The target is a bacterial antibiotic biosynthesis monooxygenase.

Target sequence: MIWRRRKEMVAVVAKIRVQEGKMEEALKSMRAFLPHVAQEEGTLLYTVNRDPSDPNLMVVIERYRDHAAFQAHASSPQMAEFFGKAQSFIAAPPELMLLEEIASA

Starting nanobody, numbered sequentially along the chain: QVQLVESGGGLVQPGRSLRLSCAASGYTYNPPLMAWYRQAPGKQRELVASIFNNGRAIYADSVKGRFTISRDNGKNTVYLQMNSLKPEDTAVYYCNVGFTDYWGQGTQVTVSS

Predicted complex (target, then binder):
Amino acid sequence: MIWRRRKEMVAVVAKIRVQEGKMEEALKSMRAFLPHVAQEEGTLLYTVNRDPSDPNLMVVIERYRDHAAFQAHASSPQMAEFFGKAQSFIAAPPELMLLEEIASA
Amino acid sequence: QVQLVESGGGLVQPGRSLRLSCAASGYTYNPPLMAWYRQAPGKQRELVASIFNNGRAIYADSVKGRFTISRDNGKNTVYLQMNSLKPEDTAVYYCNVGFTDYWGQGTQVTVSS
């Protein structure tokens, strides 16, 4: 079946609170991680954003083909390596909004 | 496939202690981050504590000094020692691995006179 309903796609907003003074370390680690994300077949969008009004907030906006693709990203060895580095610069576990995409343009 | 089994909940009086356990299976390597969340009736699920595989822990302000998260990396198991329990700690407690959408059925903690 090649039919795919839009409700199967997953969108994620991840808010990463970075420790005071650690944003450059966080960006360096994220840039080292991004090539692995680019090779993930089920990851359709992965943007790393800074809030101009909150210098310690990094926001990742993500889209996945389905829930299994999100889980593959989240439980990958490359994610584990990233979180190993993130232990030194994040202030809290990321806040995740795990969303069902219901419409798009 | 990842499975999570929480245990150790119960009914206790205020001021008492409980220790929760969560066994994660289906992982082939040490999860980088394990966490406890809780959900009281009519409320959103909230973070209680999290722990990295190097032992660094992060706590919600409401539980700092009373709760201690720990993990056994050899067993992929996370624990929550809950001391000085208060009625507001009443909730279903869930564990979670690495920001995944894998959740167990939870374990009920009820703190009541």

All structures and binding outcomes described here are computed predictions, and none has been measured experimentally.

## Mutant 1: L33F, R56K

With L33F and R56K, predicted binding is weakened relative to the starting design. The binder's Leu33, in CDR1, only grazes target Pro93, while its Arg56, in CDR2, hydrogen-bonds to the backbone of target Gln87 and Ile90. Lysine keeps the charge but lacks arginine's broad guanidinium group, which may be needed to bridge the two. The mutant has no reliable pose, so its new contacts are unknown.

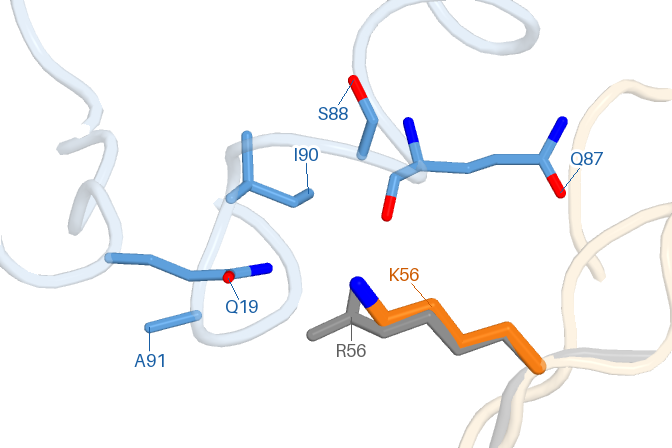
R56K, overlaid on the earlier design's pose near target Gln87 and Ile90, with the old side chain gray, the new one orange and target residues blue. Throughout, dashed lines are the polar contacts of just the one model drawn; the text goes by what most predictions agree on, which may be fewer bonds.

## Mutant 2: S50N, F52W

Our model estimates that S50N and F52W together diminish binding. In CDR2, the binder's Ser50 rests on target Pro93, and its Phe52 lies against target Phe83, Gln87 and Ile90. Both replacements are larger and might crowd this mostly nonpolar patch, although the mutant cannot be placed well enough to tell.

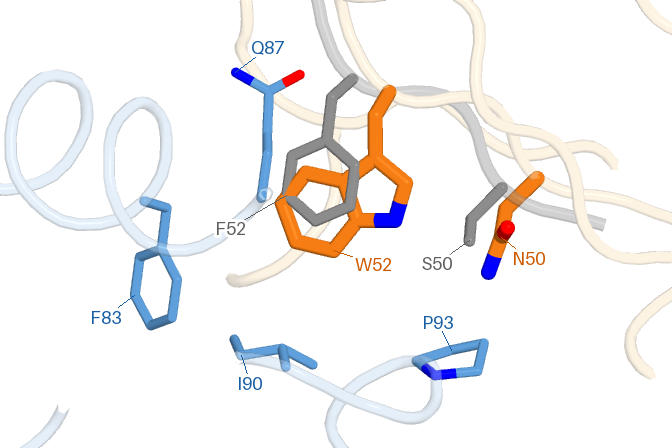
F52W and S50N beside target Phe83, Gln87, Ile90 and Pro93.

## Mutant 3: R56K, D101P

With R56K and D101P, the predicted complex seems more loosely bound. The binder's Asp101, in CDR3, hydrogen-bonds to target His67 and touches target Leu98. Proline cannot make that side-chain bond, and it restricts the loop's backbone. No dependable pose emerges, and the loss of binder Arg56 could equally be responsible.

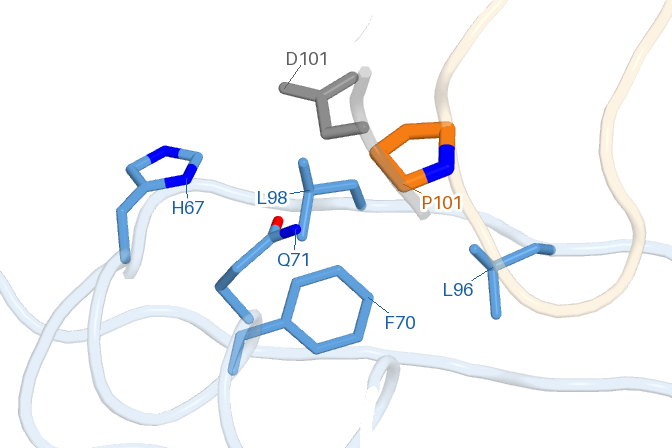
D101P near target His67 and Leu98.

## Mutant 4: N54K, R56K, D101N

For N54K, R56K and D101N, the prediction is weaker binding. The binder's Asn54, in CDR2, bonds to target Gln87 through both side chain and backbone, so this mutant alters two partners of that glutamine while also removing the charge beside target His67. Its pose is unresolved. R56K recurs in three weaker mutants, making it a suspect, though it never appears alone.

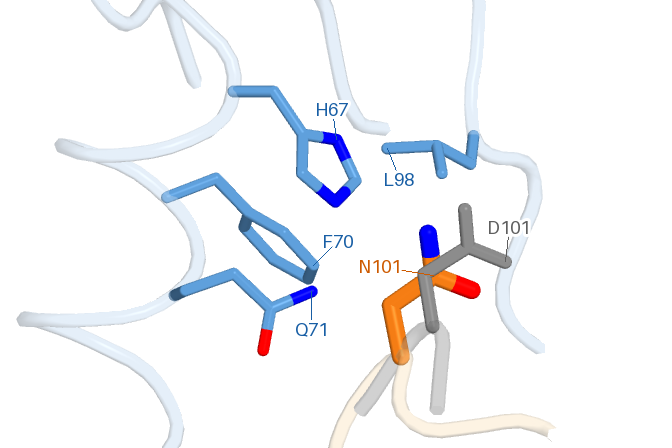
D101N near target His67, Gln71 and Leu98.

## Mutant 5: N54K, I58F, F99V

Our model estimates that N54K, I58F and F99V boost binding. The binder's Lys54 gives up a side-chain hydrogen bond to target Gln87 but keeps the backbone one. Where binder Ile58 reached only target Ala92 and Pro93, Phe58 also covers Ile90 and Ala91, plausibly because a flat ring suits this nonpolar loop. In CDR3, the smaller Val99 lets go of target Pro94 and retains Phe83 and Leu96.

The gain cannot be assigned to one mutation. All three are carried forward as the working design.

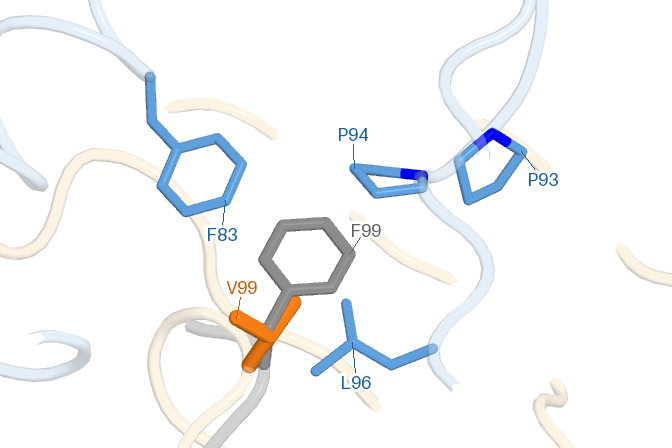
F99V among target Phe83, Pro93, Pro94 and Leu96.

## Mutant 6: S50H, F58H

With S50H and F58H, the modelled complex seems far more loosely bound. Histidine puts a bulky ring where binder Ser50 just brushed target Pro93, and a smaller, more polar one where binder Phe58 covered the target loop from Ile90 to Pro93. Crowding and poorer hydrophobic contact are both possible, but there is no trustworthy pose to separate them.

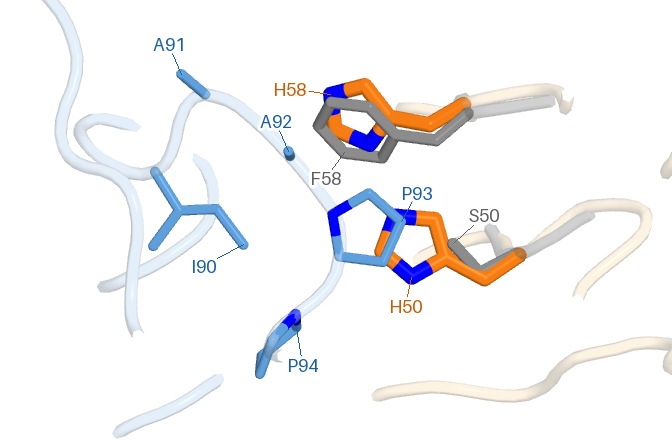
F58H and S50H along the target loop from Ile90 to Pro94.

## Mutant 7: Y29L, F52Y, T100S

Y29L, F52Y and T100S leave predicted binding greatly weakened relative to the working design. The binder's Tyr29, in CDR1, hydrogen-bonds to the backbone of target Ser75 and touches Pro77 and Ala80. Binder Phe52 meets target Gln87 and Ile90, and binder Thr100 meets target Ala74. The mutations respectively remove an aromatic donor, add a hydroxyl and delete a methyl group. Without a settled pose, the cause remains open.

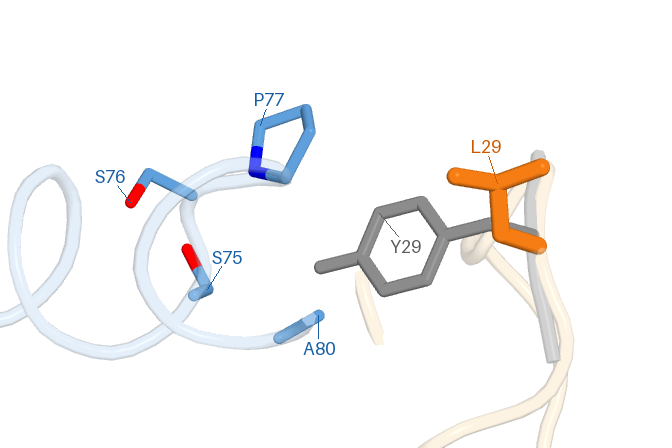
Y29L, overlaid on the earlier design's pose, near target Ser75, Pro77 and Ala80.

## Mutant 8: T100Q

Our model estimates that T100Q strengthens binding. The binder's Thr100, in CDR3, merely rested against target Ala74. Gln100 keeps that contact, hydrogen-bonds to the Ala74 backbone, and touches target Gln71, bonding to it through its own backbone. A longer side chain with an amide tip appears well matched to this helix.

Elsewhere, binder Leu33 and Phe52 gain contact with target Pro94. Binder Asn53 and Lys54 each lose a bond to target Gln87, while Asn53 finds the backbone of target Ala80. T100Q joins the working design.

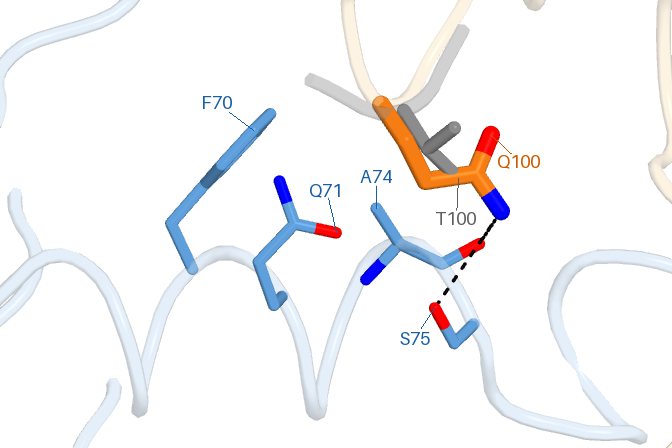
T100Q beside target Gln71 and Ala74.

## Mutant 9: D101R

With D101R, the predicted complex seems less tightly bound. The binder's Asp101 now touches only target Leu98. Arg101 preserves that contact and adds a hydrogen bond to the backbone of target Leu96, so the contacts do not explain the decline. Reversing the charge or confining a flexible side chain may cost more than the bond returns.

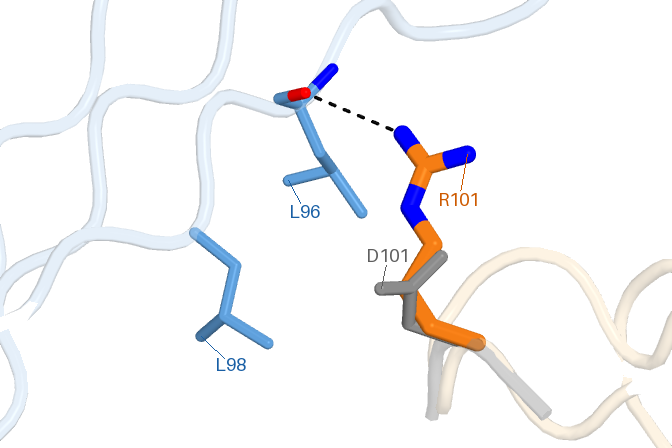
D101R near target Leu96 and Leu98.

## Mutant 10: N30S, N53E, F58M

The prediction for N30S, N53E and F58M is much weaker binding. The binder's Asn30 only skimmed target Ala80, and Ser30 makes no lasting contact. Binder Asn53 bonded to the backbone of target Ala80 and Gly84, whereas Glu53 disengages, probably because a carboxylate cannot donate hydrogen bonds to carbonyls. Binder Met58 keeps target Ala92 and Pro93 but uncovers Ile90 and Ala91. A renewed bond from binder Asp101 to target His67 does not compensate.

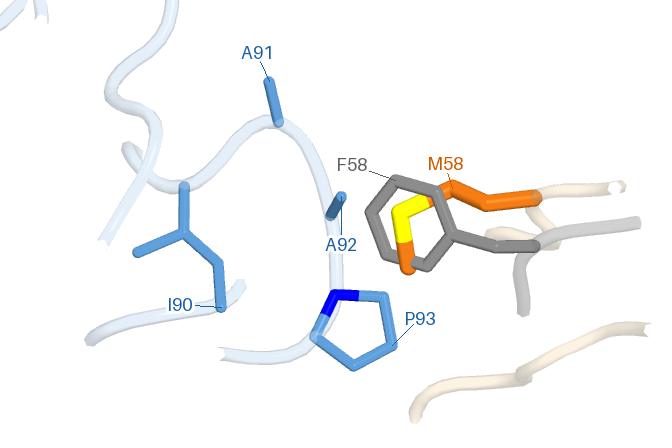
F58M against target Ile90, Ala91, Ala92 and Pro93.

## Mutant 11: S50N, F58D, Y102R

Our model estimates that S50N, F58D and Y102R sharply diminish binding. The binder's Asn50 sits closer against target Pro93 than serine did, and in CDR3 Arg102 reproduces Tyr102's hydrogen bond to target Gln71. Binder Asp58, however, loses all of phenylalanine's contacts. A short, charged side chain facing a nonpolar loop is the likeliest cause, though binder Leu33 also parts from target Phe83 and Pro94.

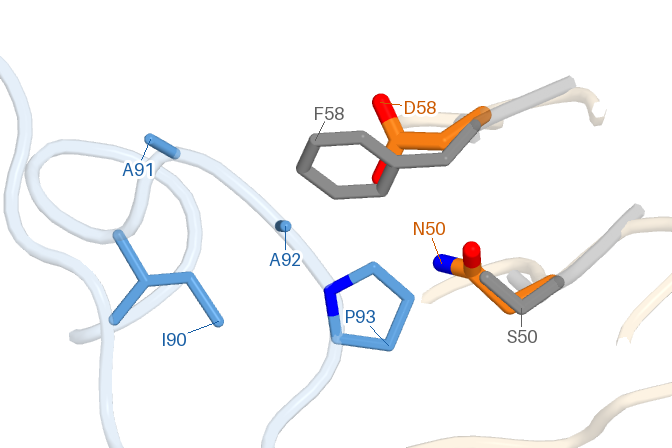
F58D and S50N facing the target loop from Ile90 to Pro93.

## Mutant 12: Y29A, S50T

With Y29A and S50T, the modelled complex seems more tightly bound. The binder's Tyr29 by now touches only target Pro77, and Ala29 makes no persistent contact. Binder Thr50 grazes target Pro93 just as serine did. These contacts do not account for the gain, but they suggest that the tyrosine is dispensable here. Both mutations enter the working design.

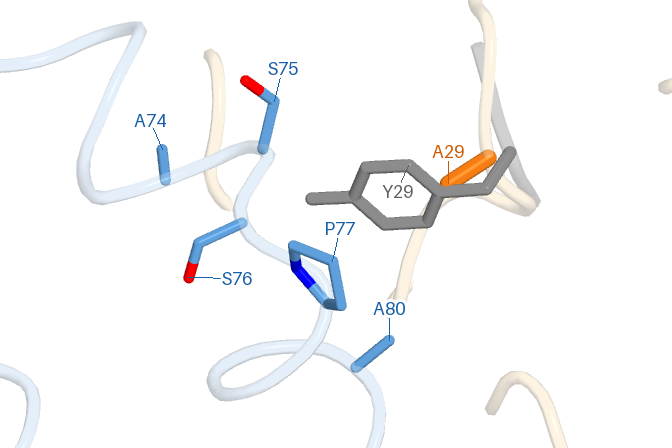
Y29A near target Ser75, Pro77 and Ala80.

## Mutant 13: L33F

L33F greatly weakens predicted binding relative to the working design. The binder's Leu33 touches both target Phe83 and Pro94, whereas Phe33 reaches only Phe83. Farther away, binder Gln100 loses its backbone bond to target Gln71. As this is the sole mutation, the ring itself appears to fit poorly, perhaps shifting the binder enough to disturb CDR3.

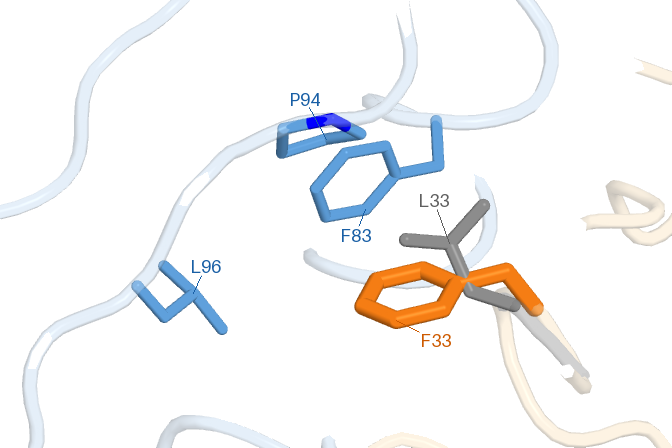
L33F among target Phe83, Pro94 and Leu96.

## Mutant 14: L33W, F58L, V99I

Our model estimates that L33W, F58L and V99I reduce binding substantially. The binder's Trp33 adds target Pro93 to leucine's contacts, but binder Leu58 holds only Ala91 of the target loop. Binder Ile99 trades target Phe83 for Phe70. Binder Phe52 also leaves target Phe83, and binder Asn53 loses its bond to target Gly84. Extra bulk may be prising the surfaces apart while the smaller residue at 58 exposes the loop.

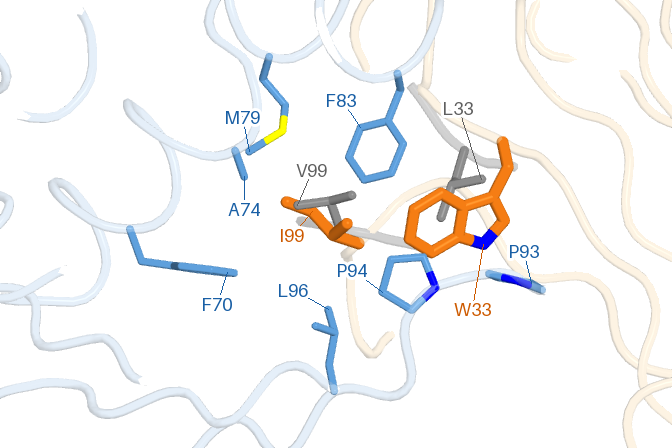
V99I and L33W near target Phe70, Phe83, Pro93 and Pro94.

## Mutant 15: P32I, L33I, V99I

With P32I, L33I and V99I, the predicted complex seems looser. The binder's Pro32 touches only target Phe83, and Ile32 adds Met79 and Ala80. Binder Ile33 keeps leucine's partners, while binder Ile99 exchanges target Leu96 for Met79.

CDR2 meanwhile loses hydrogen bonds. Binder Asn53 leaves the backbone of target Ala80 and Gly84 for Gln87, and binder Gly55 loses its bond to that glutamine. The added hydrophobic contact may come at the expense of this polar network.

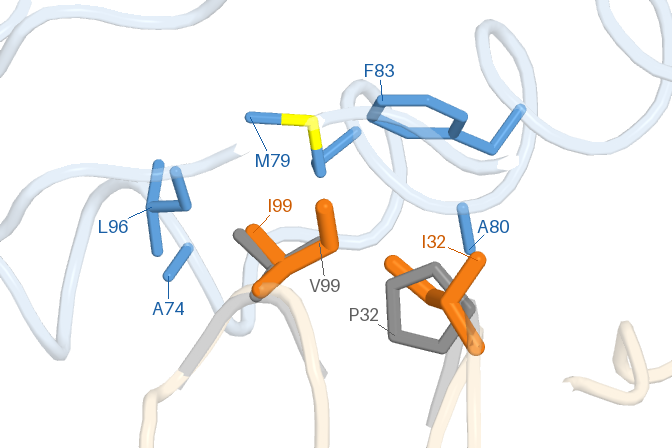
V99I and P32I near target Met79, Ala80, Phe83 and Leu96.

## Mutant 16: P32Y, R56T, D101Y

For P32Y, R56T and D101Y, predicted binding is far weaker. The binder's Tyr32 extends to target Met79 and Ala80, and its Tyr101 to target His67 and Phe70. Binder Thr56 bonds to target Gln87 but lacks arginine's bonds to the Gln87 and Ile90 backbone, probably because it is too short. Binder Leu33 loses target Phe83 and Pro94, and binder Asn53 releases target Ala80. The new aromatic contacts apparently cannot offset these losses.

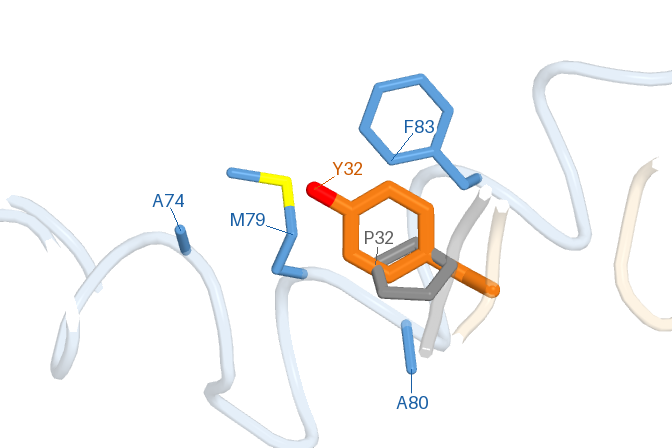
P32Y near target Met79, Ala80 and Phe83.

## What the target asks of a binder

The best design is mutant 12, carrying Y29A, S50T, N54K, I58F, F99V and T100Q. It is predicted to bind far better than the starting nanobody, with moderate confidence in the modelled interface.

Final sequence: QVQLVESGGGLVQPGRSLRLSCAASGYTANPPLMAWYRQAPGKQRELVATIFNKGRAFYADSVKGRFTISRDNGKNTVYLQMNSLKPEDTAVYYCNVGVQDYWGQGTQVTVSS

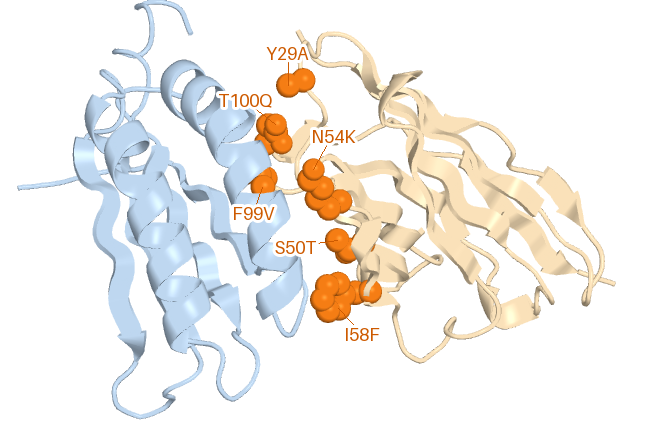
The whole final complex, with the target pale blue, the binder pale orange and the side chains that differ from the start as orange spheres.

The predictions favor closely fitted nonpolar side chains around target Phe83, supplied by binder Pro32, Leu33, Phe52 and Val99. Over the target loop from Ile90 to Pro93, they favor phenylalanine at binder position 58, supported by framework Leu47 and a small residue at 50.

Around this core, they favor hydrogen-bond donors that reach the target's backbone: binder Asn53 for Ala80 and Gly84, Arg56 for Gln87 and Ile90, and Gln100 for Ala74. The binder's backbone at 54 to 56 also engages target Gln87, and its Tyr102 bonds to target Gln71. Binder position 29 needs no large side chain.

The clearest things to avoid are phenylalanine at binder position 33 and arginine at 101, each predicted to weaken binding on its own. Combined mutations also argue, less directly, against replacing binder Arg56 or Phe58, putting an acid at 53, or enlarging positions 32, 52 and 99. The predictions favor added contacts mainly when the existing core and its surrounding hydrogen bonds stay largely in place.